Fitting an antibody to a helix-turn-helix protein

How does an antibody grip a surface where charged side chains lie beside greasy ones? Covering hydrophobic groups is favorable, but a charge taken out of water needs a partner. That is the problem posed by this target, a helix-turn-helix domain-containing protein from Pseudoalteromonas.

Target sequence: MNVKLLTAEELAKLLRTSAAQIYNISSRDDEGIELPRSIRVGRRRLWPESEVEAWISAQLTNQSETSFKPESQPKPKTINRI

Starting antibody Fv: VH: EVKLEESGGGLVQPGGSMKLSCAASGFPINFFSIDWVRQSPEKGLEWVAEIYITDNKVATNYAESVKGRFTISRDDSRSVVYLQMNNLKPEDTGIYYCTGLALIYWGQGTTLTVSS VL: DIVLTQSPASLAVSLGQRATISCRASESLGDDDNYYLNWFQQKAGQPPKFLIYADLPYLSGVPARFSGSGSGTDFSLIIHPVEEDDTAVYFCQQTESTSLTFGGGTKLEIK

This is the structural model for those sequences.
Amino acid sequence: MNVKLLTAEELAKLLRTSAAQIYNISSRDDEGIELPRSIRVGRRRLWPESEVEAWISAQLTNQSETSFKPESQPKPKTINRI
Amino acid sequence: EVKLEESGGGLVQPGGSMKLSCAASGFPINFFSIDWVRQSPEKGLEWVAEIYITDNKVATNYAESVKGRFTISRDDSRSVVYLQMNNLKPEDTGIYYCTGLALIYWGQGTTLTVSS
Amino acid sequence: DIVLTQSPASLAVSLGQRATISCRASESLGDDDNYYLNWFQQKAGQPPKFLIYADLPYLSGVPARFSGSGSGTDFSLIIHPVEEDDTAVYFCQQTESTSLTFGGGTKLEIK
Repeated sequence: MNVKLLTAEELAKLLRTSAAQIYNISSRDDEGIELPRSIRVGRRRLWPESEVEAWISAQLTNQSETSFKPESQPKPKTINRI
Repeated sequence: EVKLEESGGGLVQPGGSMKLSCAASGFPINFFSIDWVRQSPEKGLEWVAEIYITDNKVATNYAESVKGRFTISRDDSRSVVYLQMNNLKPEDTGIYYCTGLALIYWGQGTTLTVSS
Repeated sequence: DIVLTQSPASLAVSLGQRATISCRASESLGDDDNYYLNWFQQKAGQPPKFLIYADLPYLSGVPARFSGSGSGTDFSLIIHPVEEDDTAVYFCQQTESTSLTFGGGTKLEIK
């Protein structure tokens, strides 16, 4: 199974910031600011797509009046990215 | 819980000025971007401006239609983002939304009407 | 600016059926691995609500009946089966450029 990993640049684009800010936030463990969990592959820090999805899903429920109503349910549909 | 709350809209004549505020709670504006997006019946949804921090500096970007007229700024001590709008035109009329974290978070909007 | 053209402008679909909403970009979005197009839902009297990150196909908290597809310049939002709560306007939105743009919207009504 293909596990998609995002670079800091790709994550920054999704979050509308810069790779520099992604690295800056990642180095601050004690600020209470969380990014999606990352892994190291060699010397690179990468973000698994599943961790990014879970993190964004949590943000979507974190806004009271505009939170999406249904409880978390995985979507079974595979989206063709190739 | 995240809340974004816009204020400062109203009626203004063409050529006038208005300043919108976005008060953020539960969302650290120091670390993630804030965008203004507006909506009108004629133009639909339009991105207006963004503000975020990179390399400990404030970065801003503007839609071409508002460059030179609008200025986005922030007051971190109050967790507020501002949109200063000068030389307003009828086409600037619409509902202005404060959004956060790549348009994941939305306020309820504040209405600006630019009319004689 | 990247122009997003949505079709149809409005759509009436029977309960339980499939709704398909199209979004065409004026230039290719993304690359081989990413295509940088999102979908928003807006119900009357409410701000837009984030629905689908096209690069993140499995967002929990979004009903499984919503799915996105497409690549290059042609993208679709598919709602199947359609439910009463889906009455709304749907917008596509590109993030390929830092100058974000939105489609003109598609109004979905349940017959």

Every structure and every change in binding here comes from computation, not experiment. Antibody residues are labelled heavy or light and numbered sequentially along each chain. Each design is compared with the parent, the best design up to that point.

1. How do heavy Asp35 to Asn, heavy Glu50 to Lys and light Tyr58 to Arg alter recognition? Both acids form salt bridges with target Arg16, while the tyrosine contacts target Glu53 and the tail around Lys77. Prediction: Recognition worsens greatly, and no reliable pose emerges. Removing both partners of Arg16 and adding a positive charge beside it is a likely cause, though the replacements are not separated.

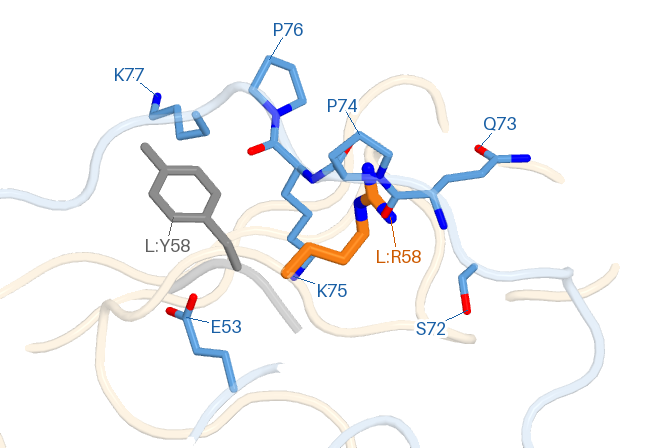
Light Tyr58 to Arg, overlaid on the parent's pose near target Glu53 and Lys75 to Lys77, with the old side chain gray, the new one orange and target residues blue. In every panel, a dashed line is a polar contact in that particular model; the text counts only contacts that most of the models share.

2. With heavy Leu101 to Ile, does the binder become less sticky? This CDR-H3 leucine rests against target Trp55 and Gln59. Prediction: No, it is about equally sticky. Isoleucine keeps Trp55 but loses Gln59, and the pose shifts. New contacts from heavy Phe31 to target Thr17 and Ile22 may offset the losses.

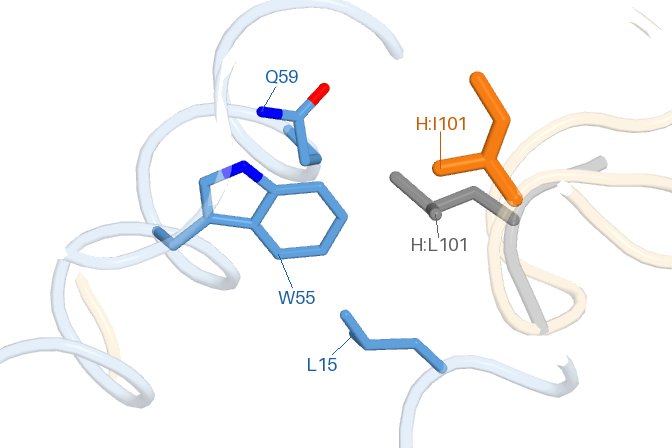
Heavy Leu101 to Ile, with target Leu15, Trp55 and Gln59.

3. What do heavy Ala102 to Trp, light Tyr58 to Thr and light Thr95 to Tyr do to binding? The alanine touches target Leu15, the tyrosine meets Glu53 and the tail, and the threonine grazes Lys13. Prediction: They impair binding severely, leaving no dependable pose. Two large rings may overcrowd the interface, although the lost tyrosine could also matter.

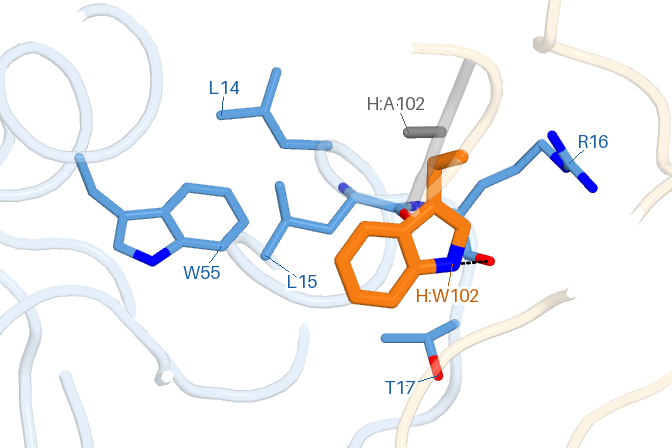
Heavy Ala102 to Trp, with target Leu14 to Thr17 and Trp55.

4. How does heavy Thr54 to Asp alter recognition? This CDR-H2 threonine hydrogen-bonds to target Ser18. Prediction: Recognition improves, and this design becomes the parent. Aspartate keeps the bond and also packs against Ser18, while its neighbors settle onto target Ala20 and Gln21. A carboxylate is a good acceptor for a serine hydroxyl and may seat the loop more snugly.

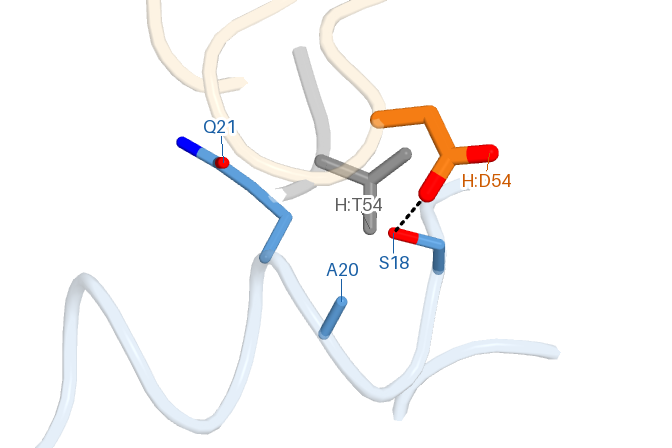
Heavy Thr54 to Asp, with target Ser18, Ala20 and Gln21.

5. Does heavy Leu103 to Glu make the binder less sticky? This CDR-H3 leucine only brushes target Arg16. Prediction: Yes, it is less sticky. Glutamate gains a salt bridge to Arg16, but heavy Ile104 and Trp106 lose contacts with target Leu60 and Gln63. Arg16 already has two acidic partners, so a third may not repay the cost of leaving water.

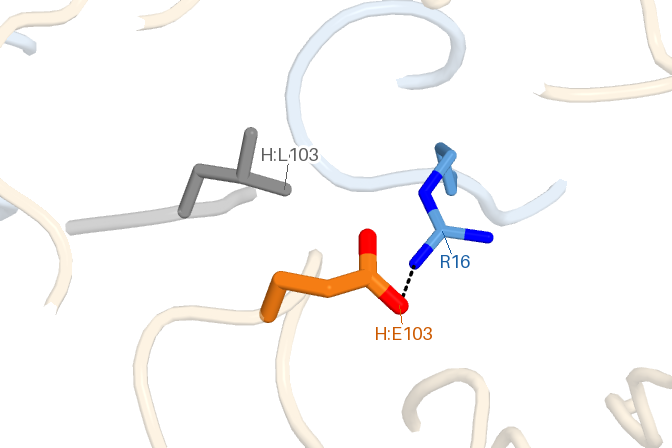
Heavy Leu103 to Glu, with target Arg16.

6. What do heavy Asp35 to Phe, light Tyr36 to Phe and light Tyr58 to His do to binding? The aspartate pairs with target Arg16, Tyr36 lies against target Lys13, and the Tyr58 backbone bonds to target Glu53. Prediction: They impair binding greatly, and no trustworthy pose is found. As in design 1, Arg16 loses an acidic partner, a plausible but unisolated cause.

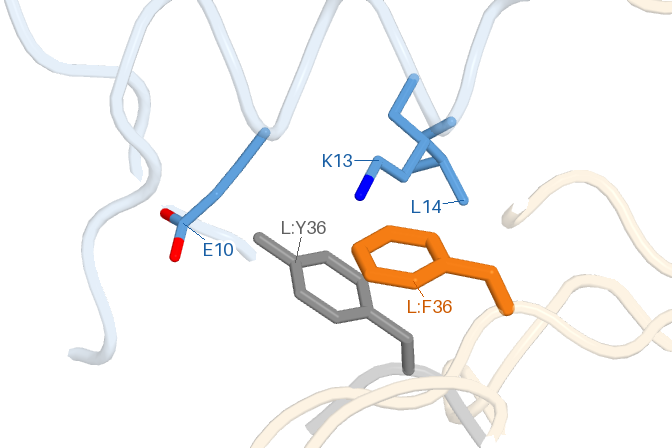
Light Tyr36 to Phe, with target Glu10, Lys13 and Leu14.

7. How does heavy Asp54 to Ser alter recognition? The aspartate both bonds to and packs against target Ser18. Prediction: Recognition worsens. Serine hardly reaches Ser18, and the neighboring contact with target Ala20 disappears. Aspartate thus outperforms both threonine and serine, probably through its reach and charge.

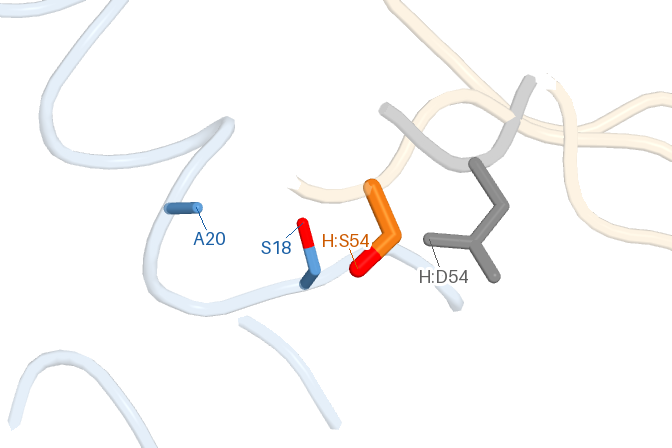
Heavy Asp54 to Ser, with target Ser18 and Ala20.

8. With heavy Pro28 to Arg, heavy Ile53 to Asn and light Pro57 to Arg, is the binder less sticky? Pro28 has no lasting contact, Ile53 lies on target Gln21, and Pro57 skims target Glu53. Prediction: No, it becomes stickier, and all three replacements pass into the parent. Heavy Arg28 forms a salt bridge with target Glu34, the light Arg57 backbone bonds to Glu53, and heavy Asn53 makes only faint contacts. Either new bond may help, but neither is tested alone.

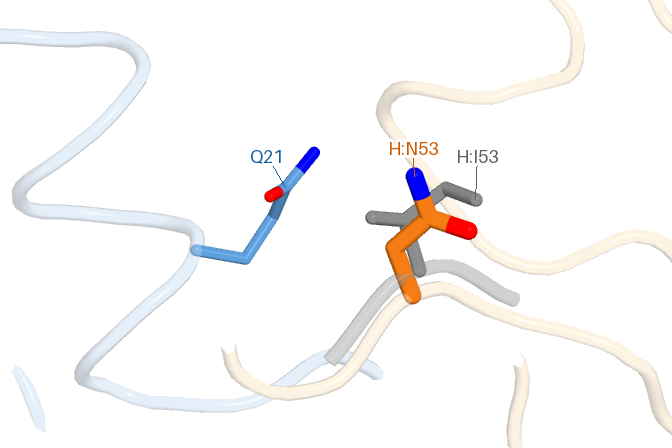
Heavy Ile53 to Asn, with target Gln21.

9. What do heavy Asp55 to Gly, heavy Leu101 to Thr and light Thr95 to Ile do to binding? The aspartate touches target Ala20, the leucine covers Trp55 and Gln59, and the threonine grazes Lys13 and Arg16. Prediction: They enhance binding, and all three are carried forward. The glycine backbone bonds to target Ser18, heavy Thr101 retains Trp55, and light Ile95 reaches target Leu14. A more pliable loop and added hydrophobic contact could both contribute.

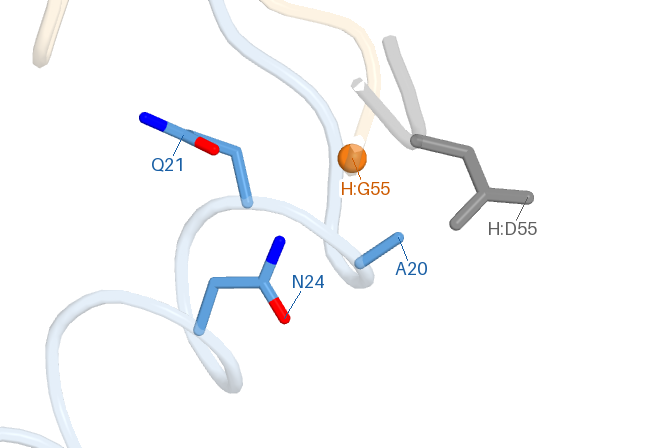
Heavy Asp55 to Gly, with target Ala20, Gln21 and Asn24.

10. How do heavy Asn53 to Arg, heavy Tyr105 to Asn and light Leu59 to His alter recognition? In this parent, Asn53 contacts target Thr17 and Gln21, Tyr105 spans Gln59, Asn62 and Gln63, and Leu59 covers Glu53 and Ile56. Prediction: Recognition worsens sharply. The arginine makes little contact, the asparagine holds only Gln63, and the histidine moves to target Leu60. Thinner coverage of this long target helix may explain the drop.

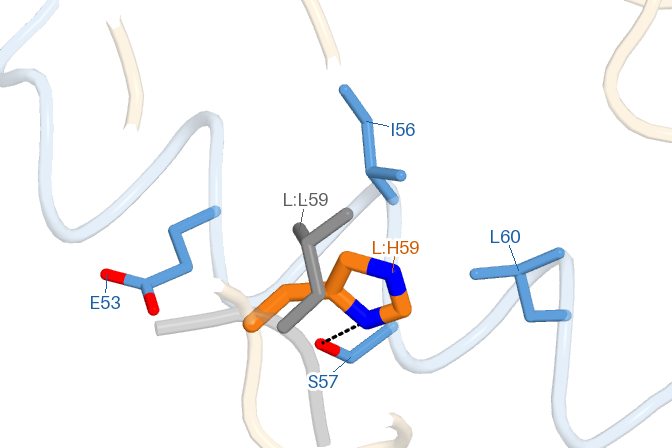
Light Leu59 to His, with target Glu53, Ile56, Ser57 and Leu60.

11. Do heavy Gly55 to Arg, heavy Leu103 to Met and heavy Tyr105 to His make the binder less sticky? The glycine bonds to target Ser18, the leucine brushes Arg16, and the tyrosine grips Gln59, Asn62 and Gln63. Prediction: Yes, it is less sticky. All three new residues make only glancing contact. Losing tyrosine's broad ring and hydroxyl is a suspect shared with design 10.

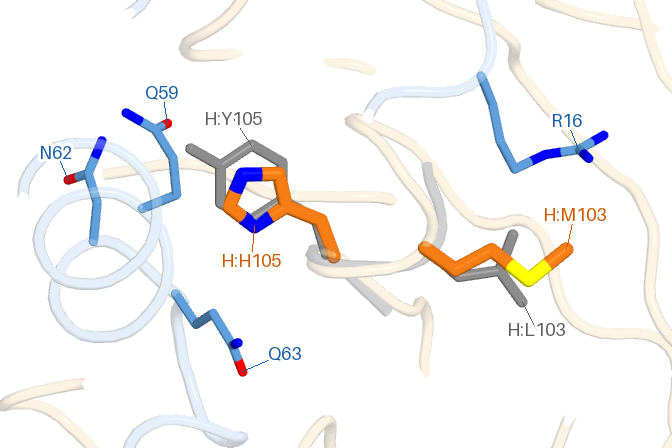
Heavy Tyr105 to His and Leu103 to Met, with target Arg16, Gln59, Asn62 and Gln63.

12. What do heavy Phe31 to Gln, heavy Tyr52 to Lys and light Tyr58 to Ser do to binding? Phe31 packs against target Ile25, Arg28 and Glu34, Tyr52 against Thr17, and Tyr58 against Glu53. Prediction: They leave binding about the same, so the parent stays. Glutamine keeps Ile25 and hydrogen-bonds to target Arg28, while the other two barely engage. That bond and a new salt bridge from heavy Arg28 to target Asp30 may balance the lost packing.

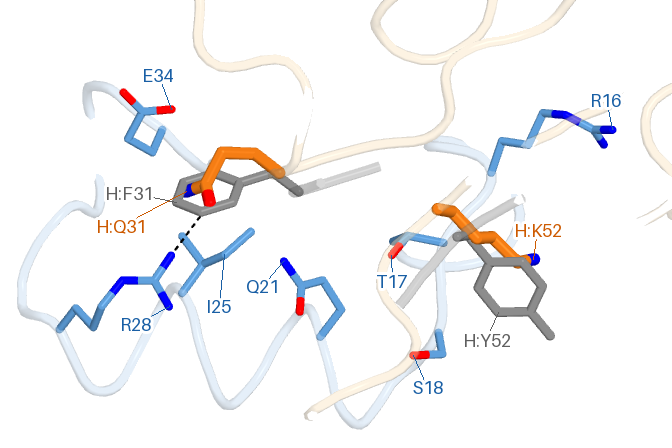
Heavy Phe31 to Gln and Tyr52 to Lys, with target Arg16, Thr17, Ile25, Arg28 and Glu34.

13. How do heavy Ile104 to Gln, light Tyr58 to His and light Leu100 to Glu alter recognition? The isoleucine sits on target Gln59 and Leu60, the tyrosine on Glu53, and the leucine on Arg16. Prediction: Recognition worsens greatly. Histidine keeps Glu53 and glutamate bridges to Arg16, but glutamine makes no firm contact. A polar group in hydrophobic surroundings and, as in design 5, a surplus acid are both possible causes.

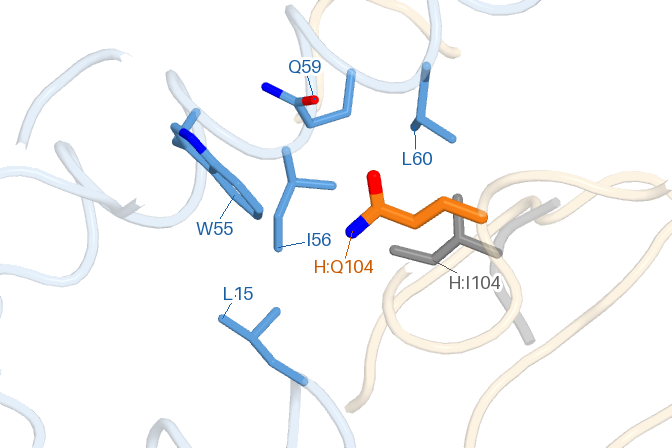
Heavy Ile104 to Gln, with target Leu15, Trp55, Ile56, Gln59 and Leu60.

14. With heavy Gly55 to Lys, light Arg57 to Gly and light Ser97 to Arg, is the binder less sticky? The first two bond through their backbones to target Ser18 and Glu53, respectively, and the serine grazes Arg16. Prediction: No, it is roughly as sticky. Both bonds go, but lysine contacts target Ala20, Gln21 and Asn24, perhaps compensating. Light Arg97 stays at the margin.

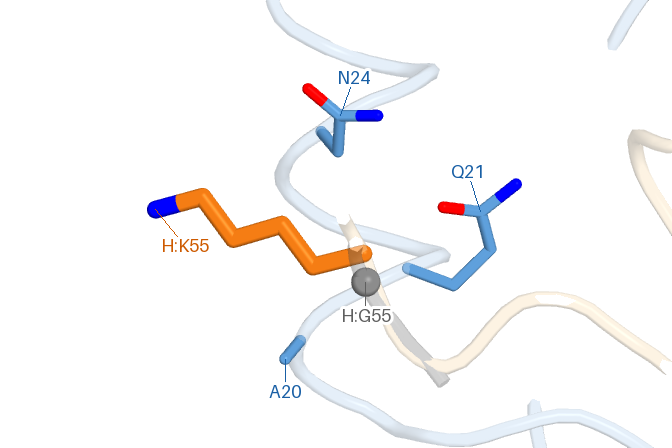
Heavy Gly55 to Lys, with target Ala20, Gln21 and Asn24.

15. What do heavy Gly55 to Tyr, light Asp33 to Ala and light Leu56 to Tyr do to binding? Backbone bonds link the glycine to target Ser18 and the aspartate to target Lys4, while the leucine touches Glu49 and Glu53. Prediction: They leave binding essentially unchanged. Heavy Tyr55 lies on target Ala20 and Asn24, and light Tyr56 keeps only Glu49. Alanine preserves the Lys4 bond, which needs no side chain. These positions seem accommodating.

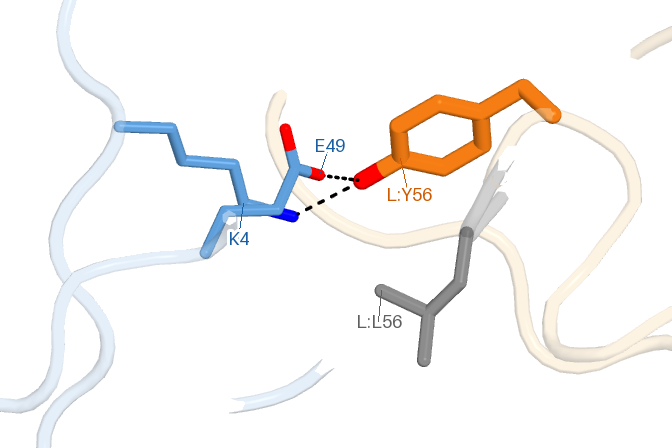
Light Leu56 to Tyr, with the parent overlaid on the new pose near target Lys4 and Glu49.

16. How does light Asp31 to Trp alter recognition? This CDR-L1 aspartate has no persistent contact with the target. Prediction: Recognition is about unchanged. Tryptophan finds no partner either, presumably because the position lies outside the interface.

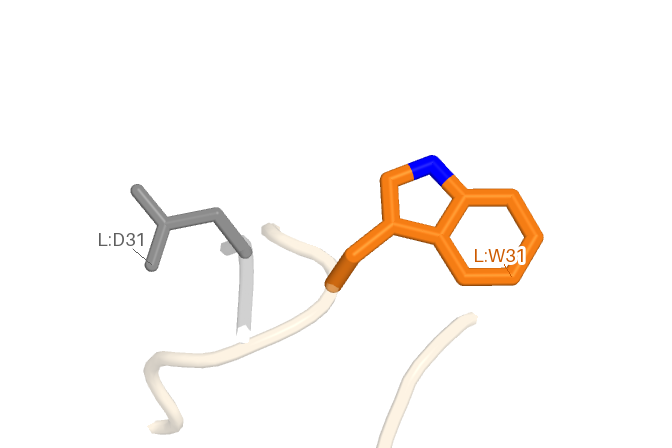
Light Asp31 to Trp, with the parent overlaid on the new pose and no target residue near enough to draw.

17. Do heavy Phe32 to Tyr, light Leu56 to Ser and light Tyr58 to Gln make the binder less sticky? The phenylalanine nestles among target Leu15, Thr17, Ile25, Leu35 and Trp55, the leucine touches Glu49 and Glu53, and the tyrosine touches Glu53. Prediction: No, it is about equally sticky. Heavy Tyr32 keeps most of the ring's contacts and bonds to the target Glu34 backbone. The two light residues largely let go, suggesting that their side chains contribute little.

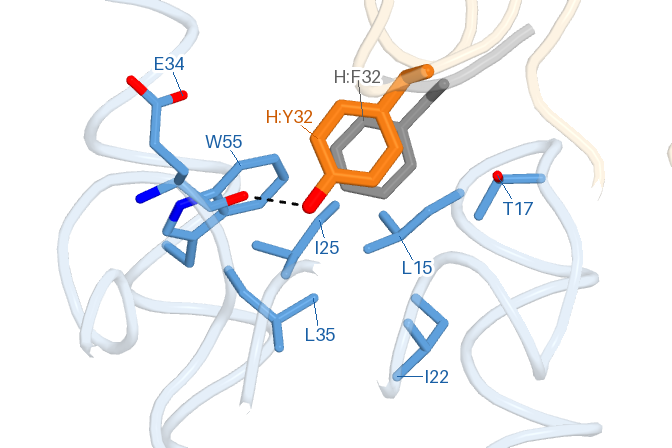
Heavy Phe32 to Tyr, with target Leu15, Thr17, Ile25, Glu34, Leu35 and Trp55.

Which design is best overall? Design 9 is predicted to bind far better than the start, with a confidently modelled interface. It carries heavy Arg28, Asn53, Asp54, Gly55 and Thr101, and light Arg57 and Ile95.

Final sequence: VH: EVKLEESGGGLVQPGGSMKLSCAASGFRINFFSIDWVRQSPEKGLEWVAEIYNDGNKVATNYAESVKGRFTISRDDSRSVVYLQMNNLKPEDTGIYYCTGTALIYWGQGTTLTVSS VL: DIVLTQSPASLAVSLGQRATISCRASESLGDDDNYYLNWFQQKAGQPPKFLIYADLRYLSGVPARFSGSGSGTDFSLIIHPVEEDDTAVYFCQQIESTSLTFGGGTKLEIK

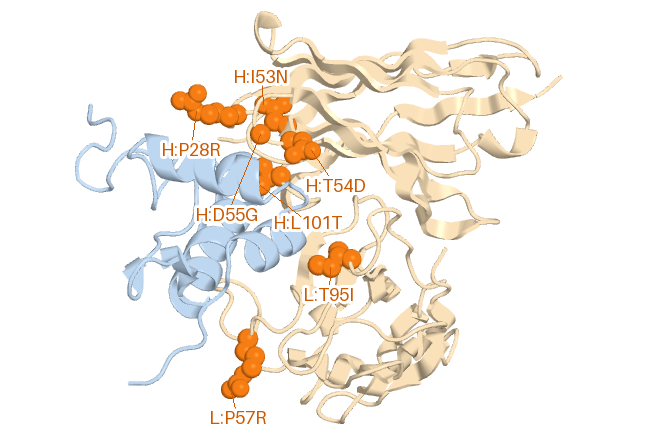
The whole final complex, with the target pale blue, the binder pale orange and side chains that differ from the start as orange spheres.

What does this target want? The predictions favor two acids, heavy Asp35 and Glu50, around target Arg16, and aspartate at heavy 54 beside target Ser18. They favor an aromatic ring at heavy 32 in the target's hydrophobic patch, with heavy Ile104, heavy Tyr105 and light Leu59 along the helix from target Glu53 to Gln63. Heavy Arg28 near target Glu34 and light Ile95 on target Leu14 belong to improved designs, though their separate worth is unknown. Heavy 55 and light 31, 33 and 56 appear tolerant.

The predictions disfavor serine at heavy 54 and a third acid beside Arg16. On the weaker evidence of combined replacements, they also disfavor removing either original acid, putting large rings at heavy 102 and light 95, and trading the helix-covering residues for more polar ones.